# Tuning a minibinder against dihydrofolate reductase

The surface this binder covered on dihydrofolate reductase was made largely of loops, bordered by helices and strands, with hydrophobic patches among charged side chains. The binder, a helical protein of 85 residues, met it mainly through its second, third and fourth helices. All structures and outcomes here were computed, and none came from an assay.

Target sequence: MTRIGLVWAEAHGGVIGAGGTMPWHVPEDLAHFKEVTLGAPVLMGRRTWESLPERFRPLPGRDNIVITRQPGWSAEGTRTAGSITDALEGLDEAWVIGGGEIFREVIGDAERLEVTELDLDVPGDAFAPSREGFRLVSQGEWQTSRTGIRFRFLGYQR

Starting binder: MTTLERMKEFLRENPDDASLLLIEAATLYLERRRAAEDSDDDDDDDAHRRYREARSLYRDAVAAVVEVSIEETGDPDPAWRSAYN

Folding the sequences together gives this model.
Amino acid sequence: MTRIGLVWAEAHGGVIGAGGTMPWHVPEDLAHFKEVTLGAPVLMGRRTWESLPERFRPLPGRDNIVITRQPGWSAEGTRTAGSITDALEGLDEAWVIGGGEIFREVIGDAERLEVTELDLDVPGDAFAPSREGFRLVSQGEWQTSRTGIRFRFLGYQR
Amino acid sequence: MTTLERMKEFLRENPDDASLLLIEAATLYLERRRAAEDSDDDDDDDAHRRYREARSLYRDAVAAVVEVSIEETGDPDPAWRSAYN
């Protein structure tokens, strides 16, 4: 049975992205994302994969698994899976890094959430899944990024 | 000098403005996308052109933020986590 975690950052209203990317820059959250995921398999949808800058595909130090139904799709340095079930086969742990559709599909089987809350109003077209059923087990203090955005790290379990 | 190069120069000189640049570009992108969707297929080459321009600007803004962030940190790990759609 795979231990599944989800990791994301969200602005007010649950916004996690616009046009396939995050409409903010919080280097401390990028560092946190690396710390959470480094050394573990990372699962993502194809659109999330394609939004990574080409020179950073695959994400270093992590087995990159791309979920897509597109026949014949592949990319160097990744494993392709046709479903979340196929992606998880043989894994002891995995971190799901997006996008929103993949989050909603997998969160029912997840045991951990690592959520960065941003004190920011920004428009978006992608939204975080409900955290219903999870227990808040860690709450970091509000911090101010070197870019001026206030943020905090939250950990959830069930 | 390309738009991307101008944005990178701006960010090097104004490192605290990366989020503002992204917010403004994303706002324009979403507004123009909605306008193009609402205009339907008739006579509105202009709405679709404006949408494509806004999309290009937003992509350049994202690229500029990433590339300047890498320059500042020296960290080759992704400067962003694009989990969103």

A script chose the mutations, which always refer to the binder. Each variant was built on and compared with the parent sequence, the best design up to that point.

## 1. I23Y and W80S

I23, in helix 2, rested against the target's L120 and V122, while W80, in helix 4, lay on its P53. Predicted affinity was lower with both mutated.

The binder shifted: Y23 met the target's V122 and P123, and S80 only grazed its L30, A31 and K34. Losing tryptophan's broad surface may have hurt, but either mutation could have been responsible.

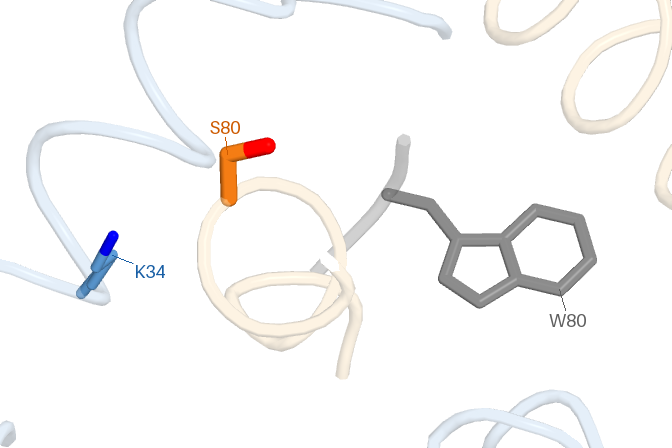
W80S near the target's K34, with the old binder laid onto the new pose, the old side chain gray, the new one orange and target residues blue. The close-ups each come from a single predicted structure, whose polar contacts are dashed; the text follows the consensus of the predictions, so the two can differ.

## 2. W80M

Here the tryptophan on the target's P53 was replaced alone. Predicted affinity was essentially unchanged, and the parent sequence stayed.

Methionine kept the P53 contact, suggesting that a flexible hydrophobic side chain could stand in for the ring.

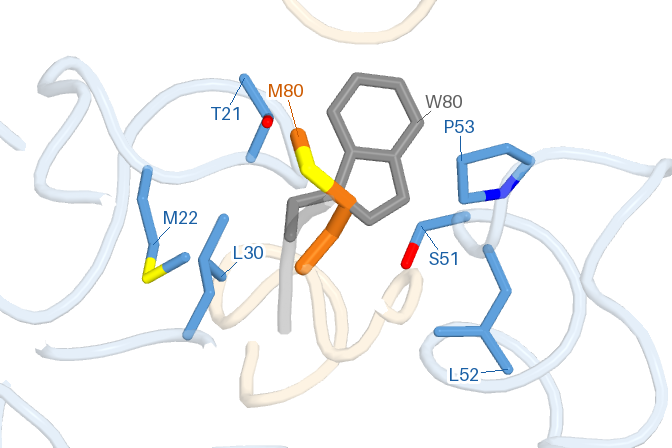
W80M among the target's M22, L30, L52 and P53.

## 3. R33V

R33, in helix 2, lay against the target's D125 and formed a salt bridge with it. Valine made predicted affinity much lower.

The model could no longer place the binder reliably, so no new contacts could be trusted. Short, uncharged valine probably removed an electrostatic anchor.

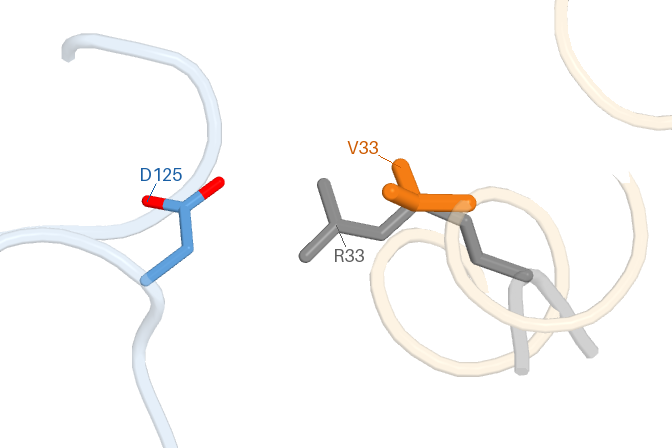
R33V and the target's D125.

## 4. V62N and I70V

Both sites were in helix 3, where V62 touched the target's T21 and I70 its F56. Predicted affinity was higher, and this variant became the parent sequence.

N62 stayed against T21 and added a hydrogen bond, while V70 still reached F56. The binder's Y58 also traded its packing on T21 for a hydrogen bond. Polar partners plausibly suited that threonine, although the two mutations were not separated.

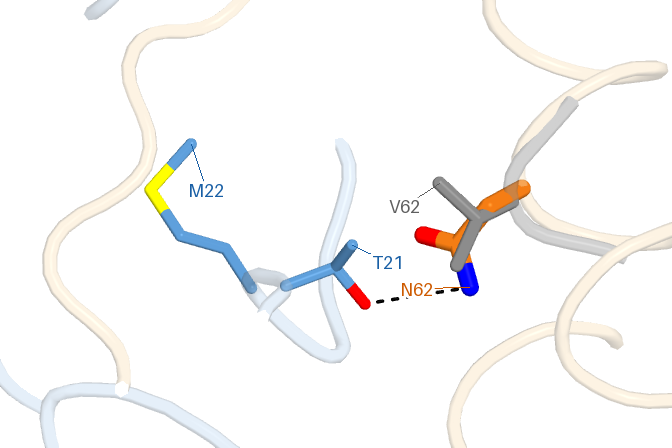
V62N beside the target's T21 and M22.

## 5. R81L

In the new parent sequence, R81 of helix 4 only brushed the target's M22, T48, L52 and I97. Leucine gave lower predicted affinity.

L81 found no lasting partner. It lacked arginine's reach and polar groups, but such faint original contacts explained little.

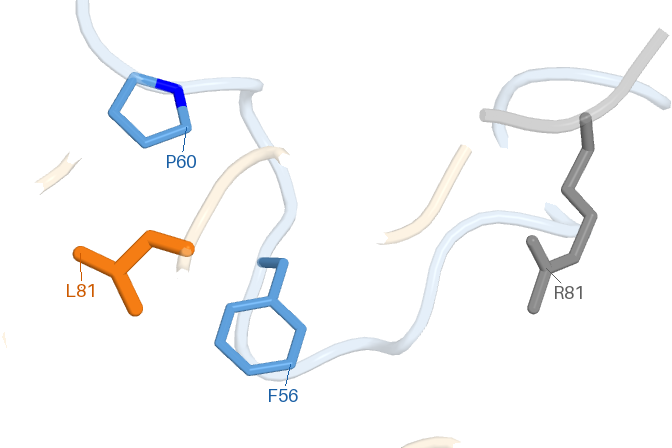
R81L with the target's F56 and P60, the old binder laid onto the new pose.

## 6. V66A, A79S and A83I

V66, in helix 3, sat on the target's P53 and F56, and A79, in helix 4, on its L30. A83, in the tail, skimmed the target's G17, G20, T21 and A126. Together the mutations lowered predicted affinity.

A66 and S79 kept only faint contact with the target's F56 and L30, respectively. I83 settled against its I16 and G17 and made a backbone hydrogen bond with G100. The hydrophobic losses may have outweighed that gain.

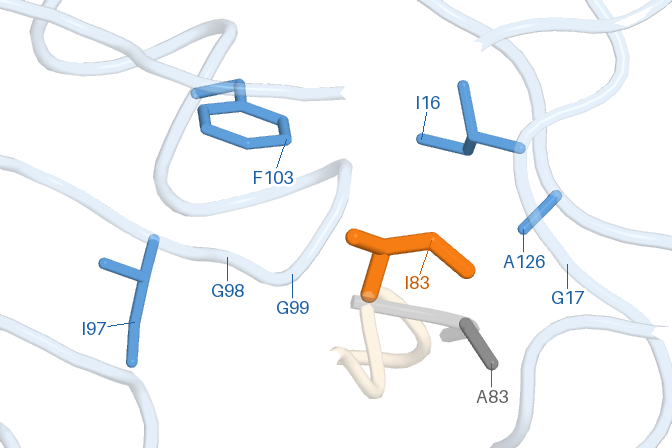
A83I near the target's I16, G17, G99 and F103.

## 7. E67Y and R81H

E67, in helix 3, formed a salt bridge with the target's R55, while R81 lightly touched its M22, T48, L52 and I97. Predicted affinity came out lower.

Y67 had no stable contact, whereas H81 reached the target's F33. The broken charge pair was a plausible cause, though histidine may have contributed.

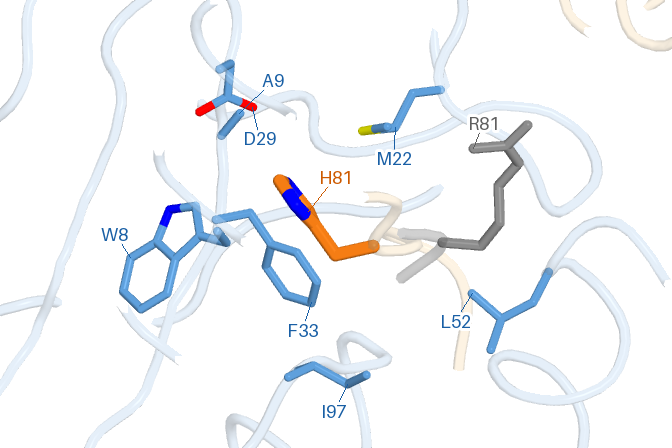
R81H among the target's W8, M22, D29 and F33.

## 8. W80Y

In this parent sequence, W80 made only glancing contact with the target's M22, L30, F33 and L52. Tyrosine raised predicted affinity and was carried forward.

Y80 lay against the target's F56 and L59 and hydrogen-bonded to the F56 backbone. The binder's S19 also gained a hydrogen bond to the target's T147, and R81 bonded to the backbone of its M22. A ring tipped with a hydroxyl may have combined packing and polar bonding better than tryptophan or methionine had.

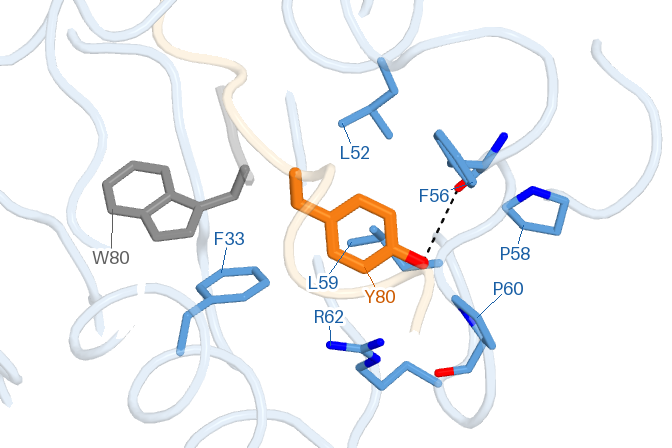
W80Y near the target's F33, F56, L59 and P60.

## 9. N62H and S82G

N62 hydrogen-bonded to the target's T21, and S82, in helix 4, to its S51 and T48 backbone. This pair had lower predicted affinity.

H62 touched T21 without the hydrogen bond, and G82 kept just a backbone bond to S51. The salt bridge from the binder's E72 to the target's R146 also vanished. Lost polar contacts probably mattered, but neither mutation could be singled out.

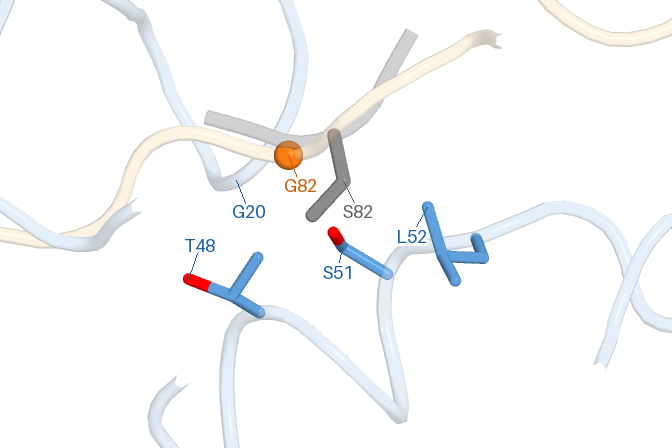
S82G beside the target's G20, T48 and S51.

## 10. N62Q

The asparagine bonded to the target's T21 was lengthened by one carbon. Predicted affinity was lower than the parent's.

Q62 still touched T21 but lost the hydrogen bond, and several polar contacts elsewhere went too. Since valine and histidine had also lacked this bond, asparagine's amide seemed to sit at a particularly suitable distance.

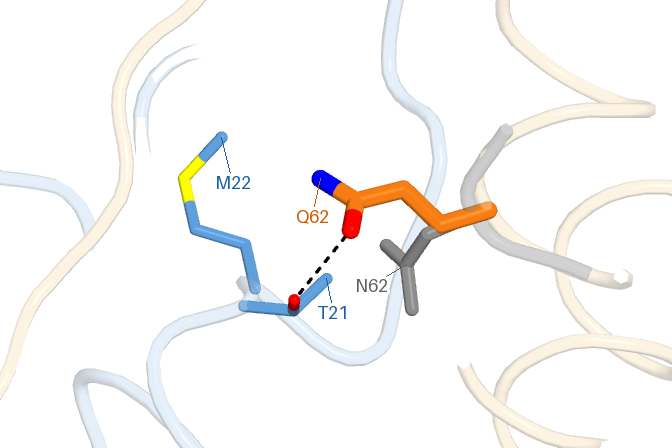
N62Q with the target's T21 and M22.

## 11. R33L

R33 still paired with the target's D125 when leucine replaced it. The result was far lower predicted affinity.

L33 made no persistent contact, and gains around helix 4 did not compensate. Like valine, leucine offered neither the charge nor the reach that the aspartate appeared to need.

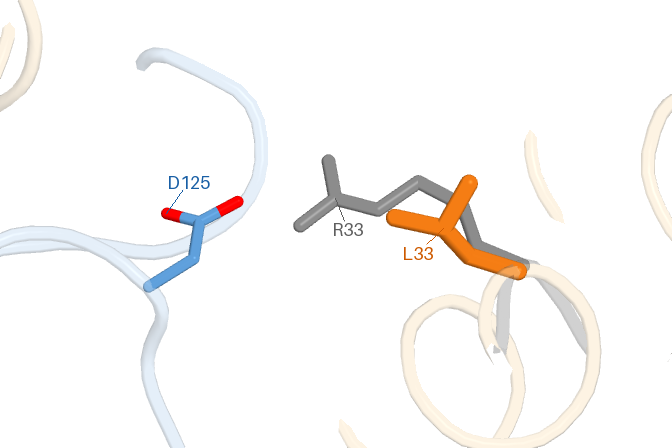
R33L and the target's D125.

## 12. S19R and R33L

S19, in helix 2, hydrogen-bonded to the target's H25 backbone and T147 and touched its I149. R33 held the salt bridge to the target's D125. Predicted affinity was much lower.

The binder moved, leaving R19 against the target's L120 and I149 without serine's hydrogen bonds, and L33 without a partner. R33L had been costly alone, so the effect of S19R remained unclear.

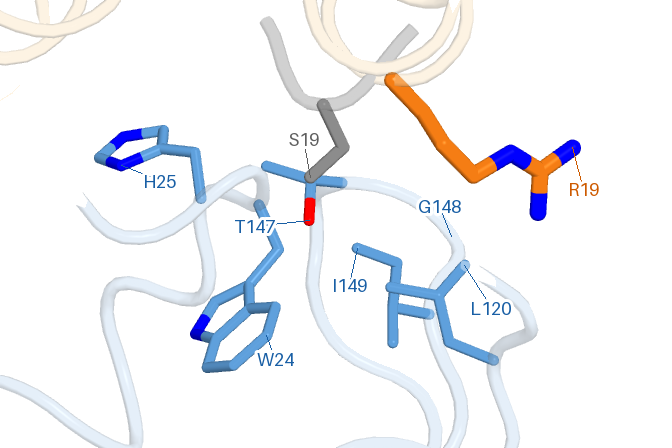
S19R among the target's H25, L120, T147 and I149.

## 13. P78Y, R81N and S82G

All three sites were in helix 4. P78 grazed the target's L30, R81 hydrogen-bonded to the backbone of its T21, M22 and W24, and S82 bonded to its T48 and S51. The variant had higher predicted affinity and became the parent sequence.

Y78 covered the target's P27 and L30 and hydrogen-bonded to the P27 backbone. N81 bonded to the target's W24 backbone and H25, while G82 made little contact. New packing with polar bonds alongside likely helped, but no mutation could take the credit alone.

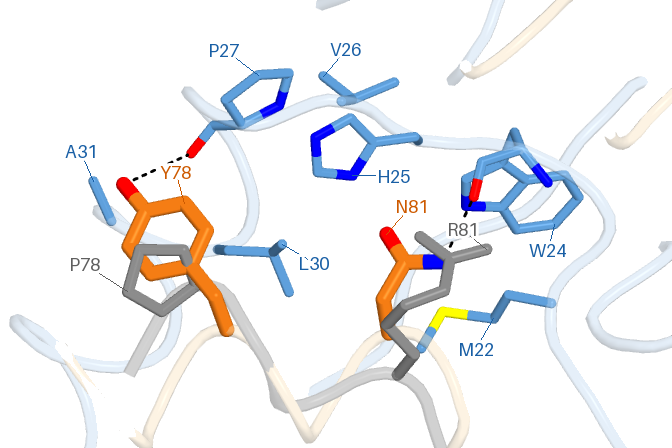
R81N and P78Y near the target's W24, H25, P27 and L30.

## 14. T27M and D77Y

T27, in helix 2, touched the target's P123. D77, in helix 4, lay against its K34 and formed a salt bridge with its R62. Predicted affinity stayed about level, so neither mutation was kept.

M27 retained P123, and Y77 spread over the target's F33, K34, L59, P60 and R62, hydrogen-bonding to the last two. Losing the salt bridge and some helix 2 packing may have offset these gains.

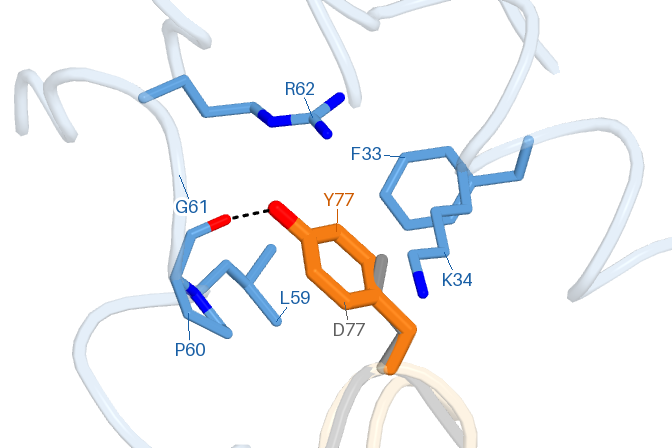
D77Y among the target's F33, K34, P60 and R62.

## 15. A18V and L30M

In helix 2, A18 rested on the target's H25, and the binder's L30 on the target's P123 and G124. Predicted affinity was sharply lower.

Both replacements kept those partners, so the direct contacts did not explain the drop. The binder's D16 lost its salt bridge to the target's R146, and its T27 left P123, perhaps because helix 2 sat differently.

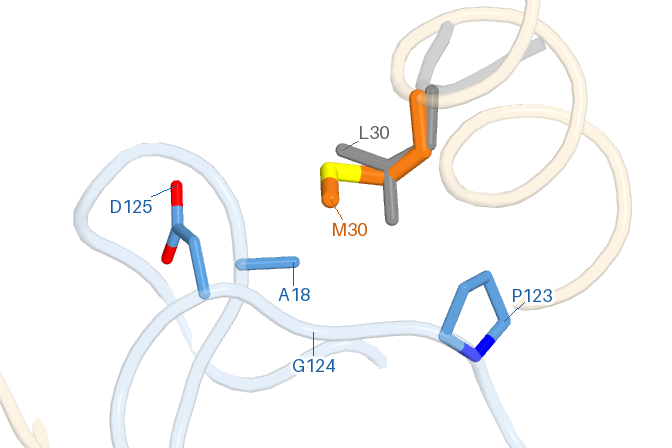
The binder's L30M beside the target's P123, G124 and D125.

## 16. L22Q and P76V

L22, in helix 2, lay across the target's P23, W24 and H25, and P76, in helix 4, against its F56 and P60. Lower predicted affinity left the parent sequence in place.

Q22 added hydrogen bonds to the target's M22 and H25 backbone, and V76 kept proline's partners. However, the binder's Y78 and N81 each lost a hydrogen bond. Burying a polar amide or removing a rigid proline could have been the cost.

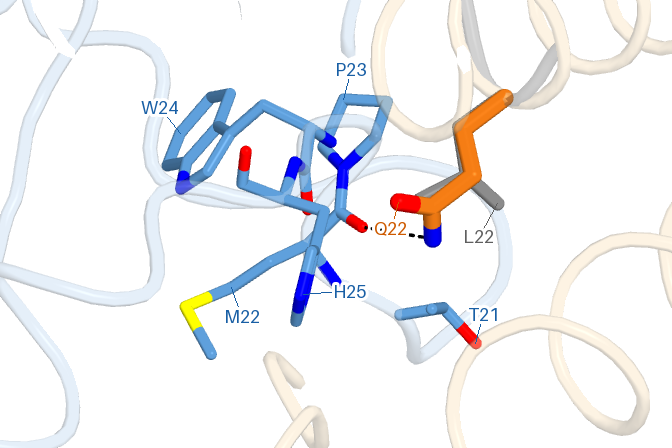
L22Q along the target's M22, P23, W24 and H25.

## What this target wants from a binder

Variant 13 was the best design, carrying V62N, I70V, P78Y, W80Y, R81N and S82G. Its predicted affinity was much higher than the starting binder's, and its interface was modelled with confidence.

Final binder: MTTLERMKEFLRENPDDASLLLIEAATLYLERRRAAEDSDDDDDDDAHRRYREARSLYRDANAAVVEVSVEETGDPDYAYNGAYN

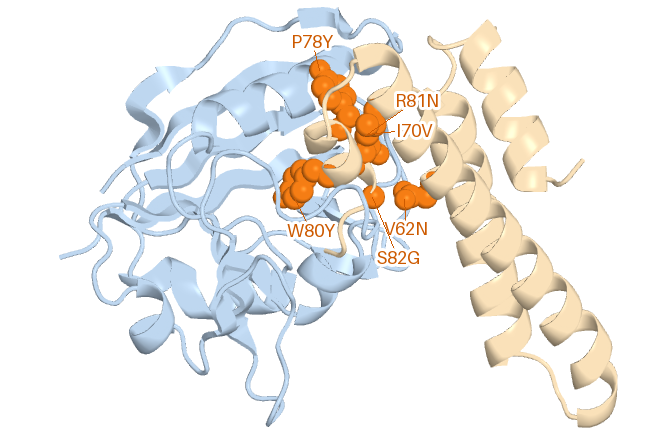
The final complex, with the target pale blue, the binder pale orange and side chains that differ from the start as orange spheres.

The predictions most clearly favored arginine at binder position 33, facing the target's D125. They also favored asparagine at 62, sized to hydrogen-bond with the target's T21, and tyrosine at 80. That tyrosine ended up against the target's M22, L30, F33 and I97, so its ring and hydroxyl seemed useful with more than one set of partners.

Other preferences were less certain because they came from combined mutations. The predictions favored Y78 and N81, alongside G82, against the target's W24 to L30 stretch, and E67 opposite its R55. They supported keeping helix 2's small A18 and S19 and hydrophobic L22, I23 and L30, with V66 and V70 on the target's F56.

The changes to avoid, by these predictions, were uncharged hydrophobic residues at 33, longer polar side chains at 62 and leucine at 81. Extra contacts at one site did not reliably raise predicted affinity when others were lost.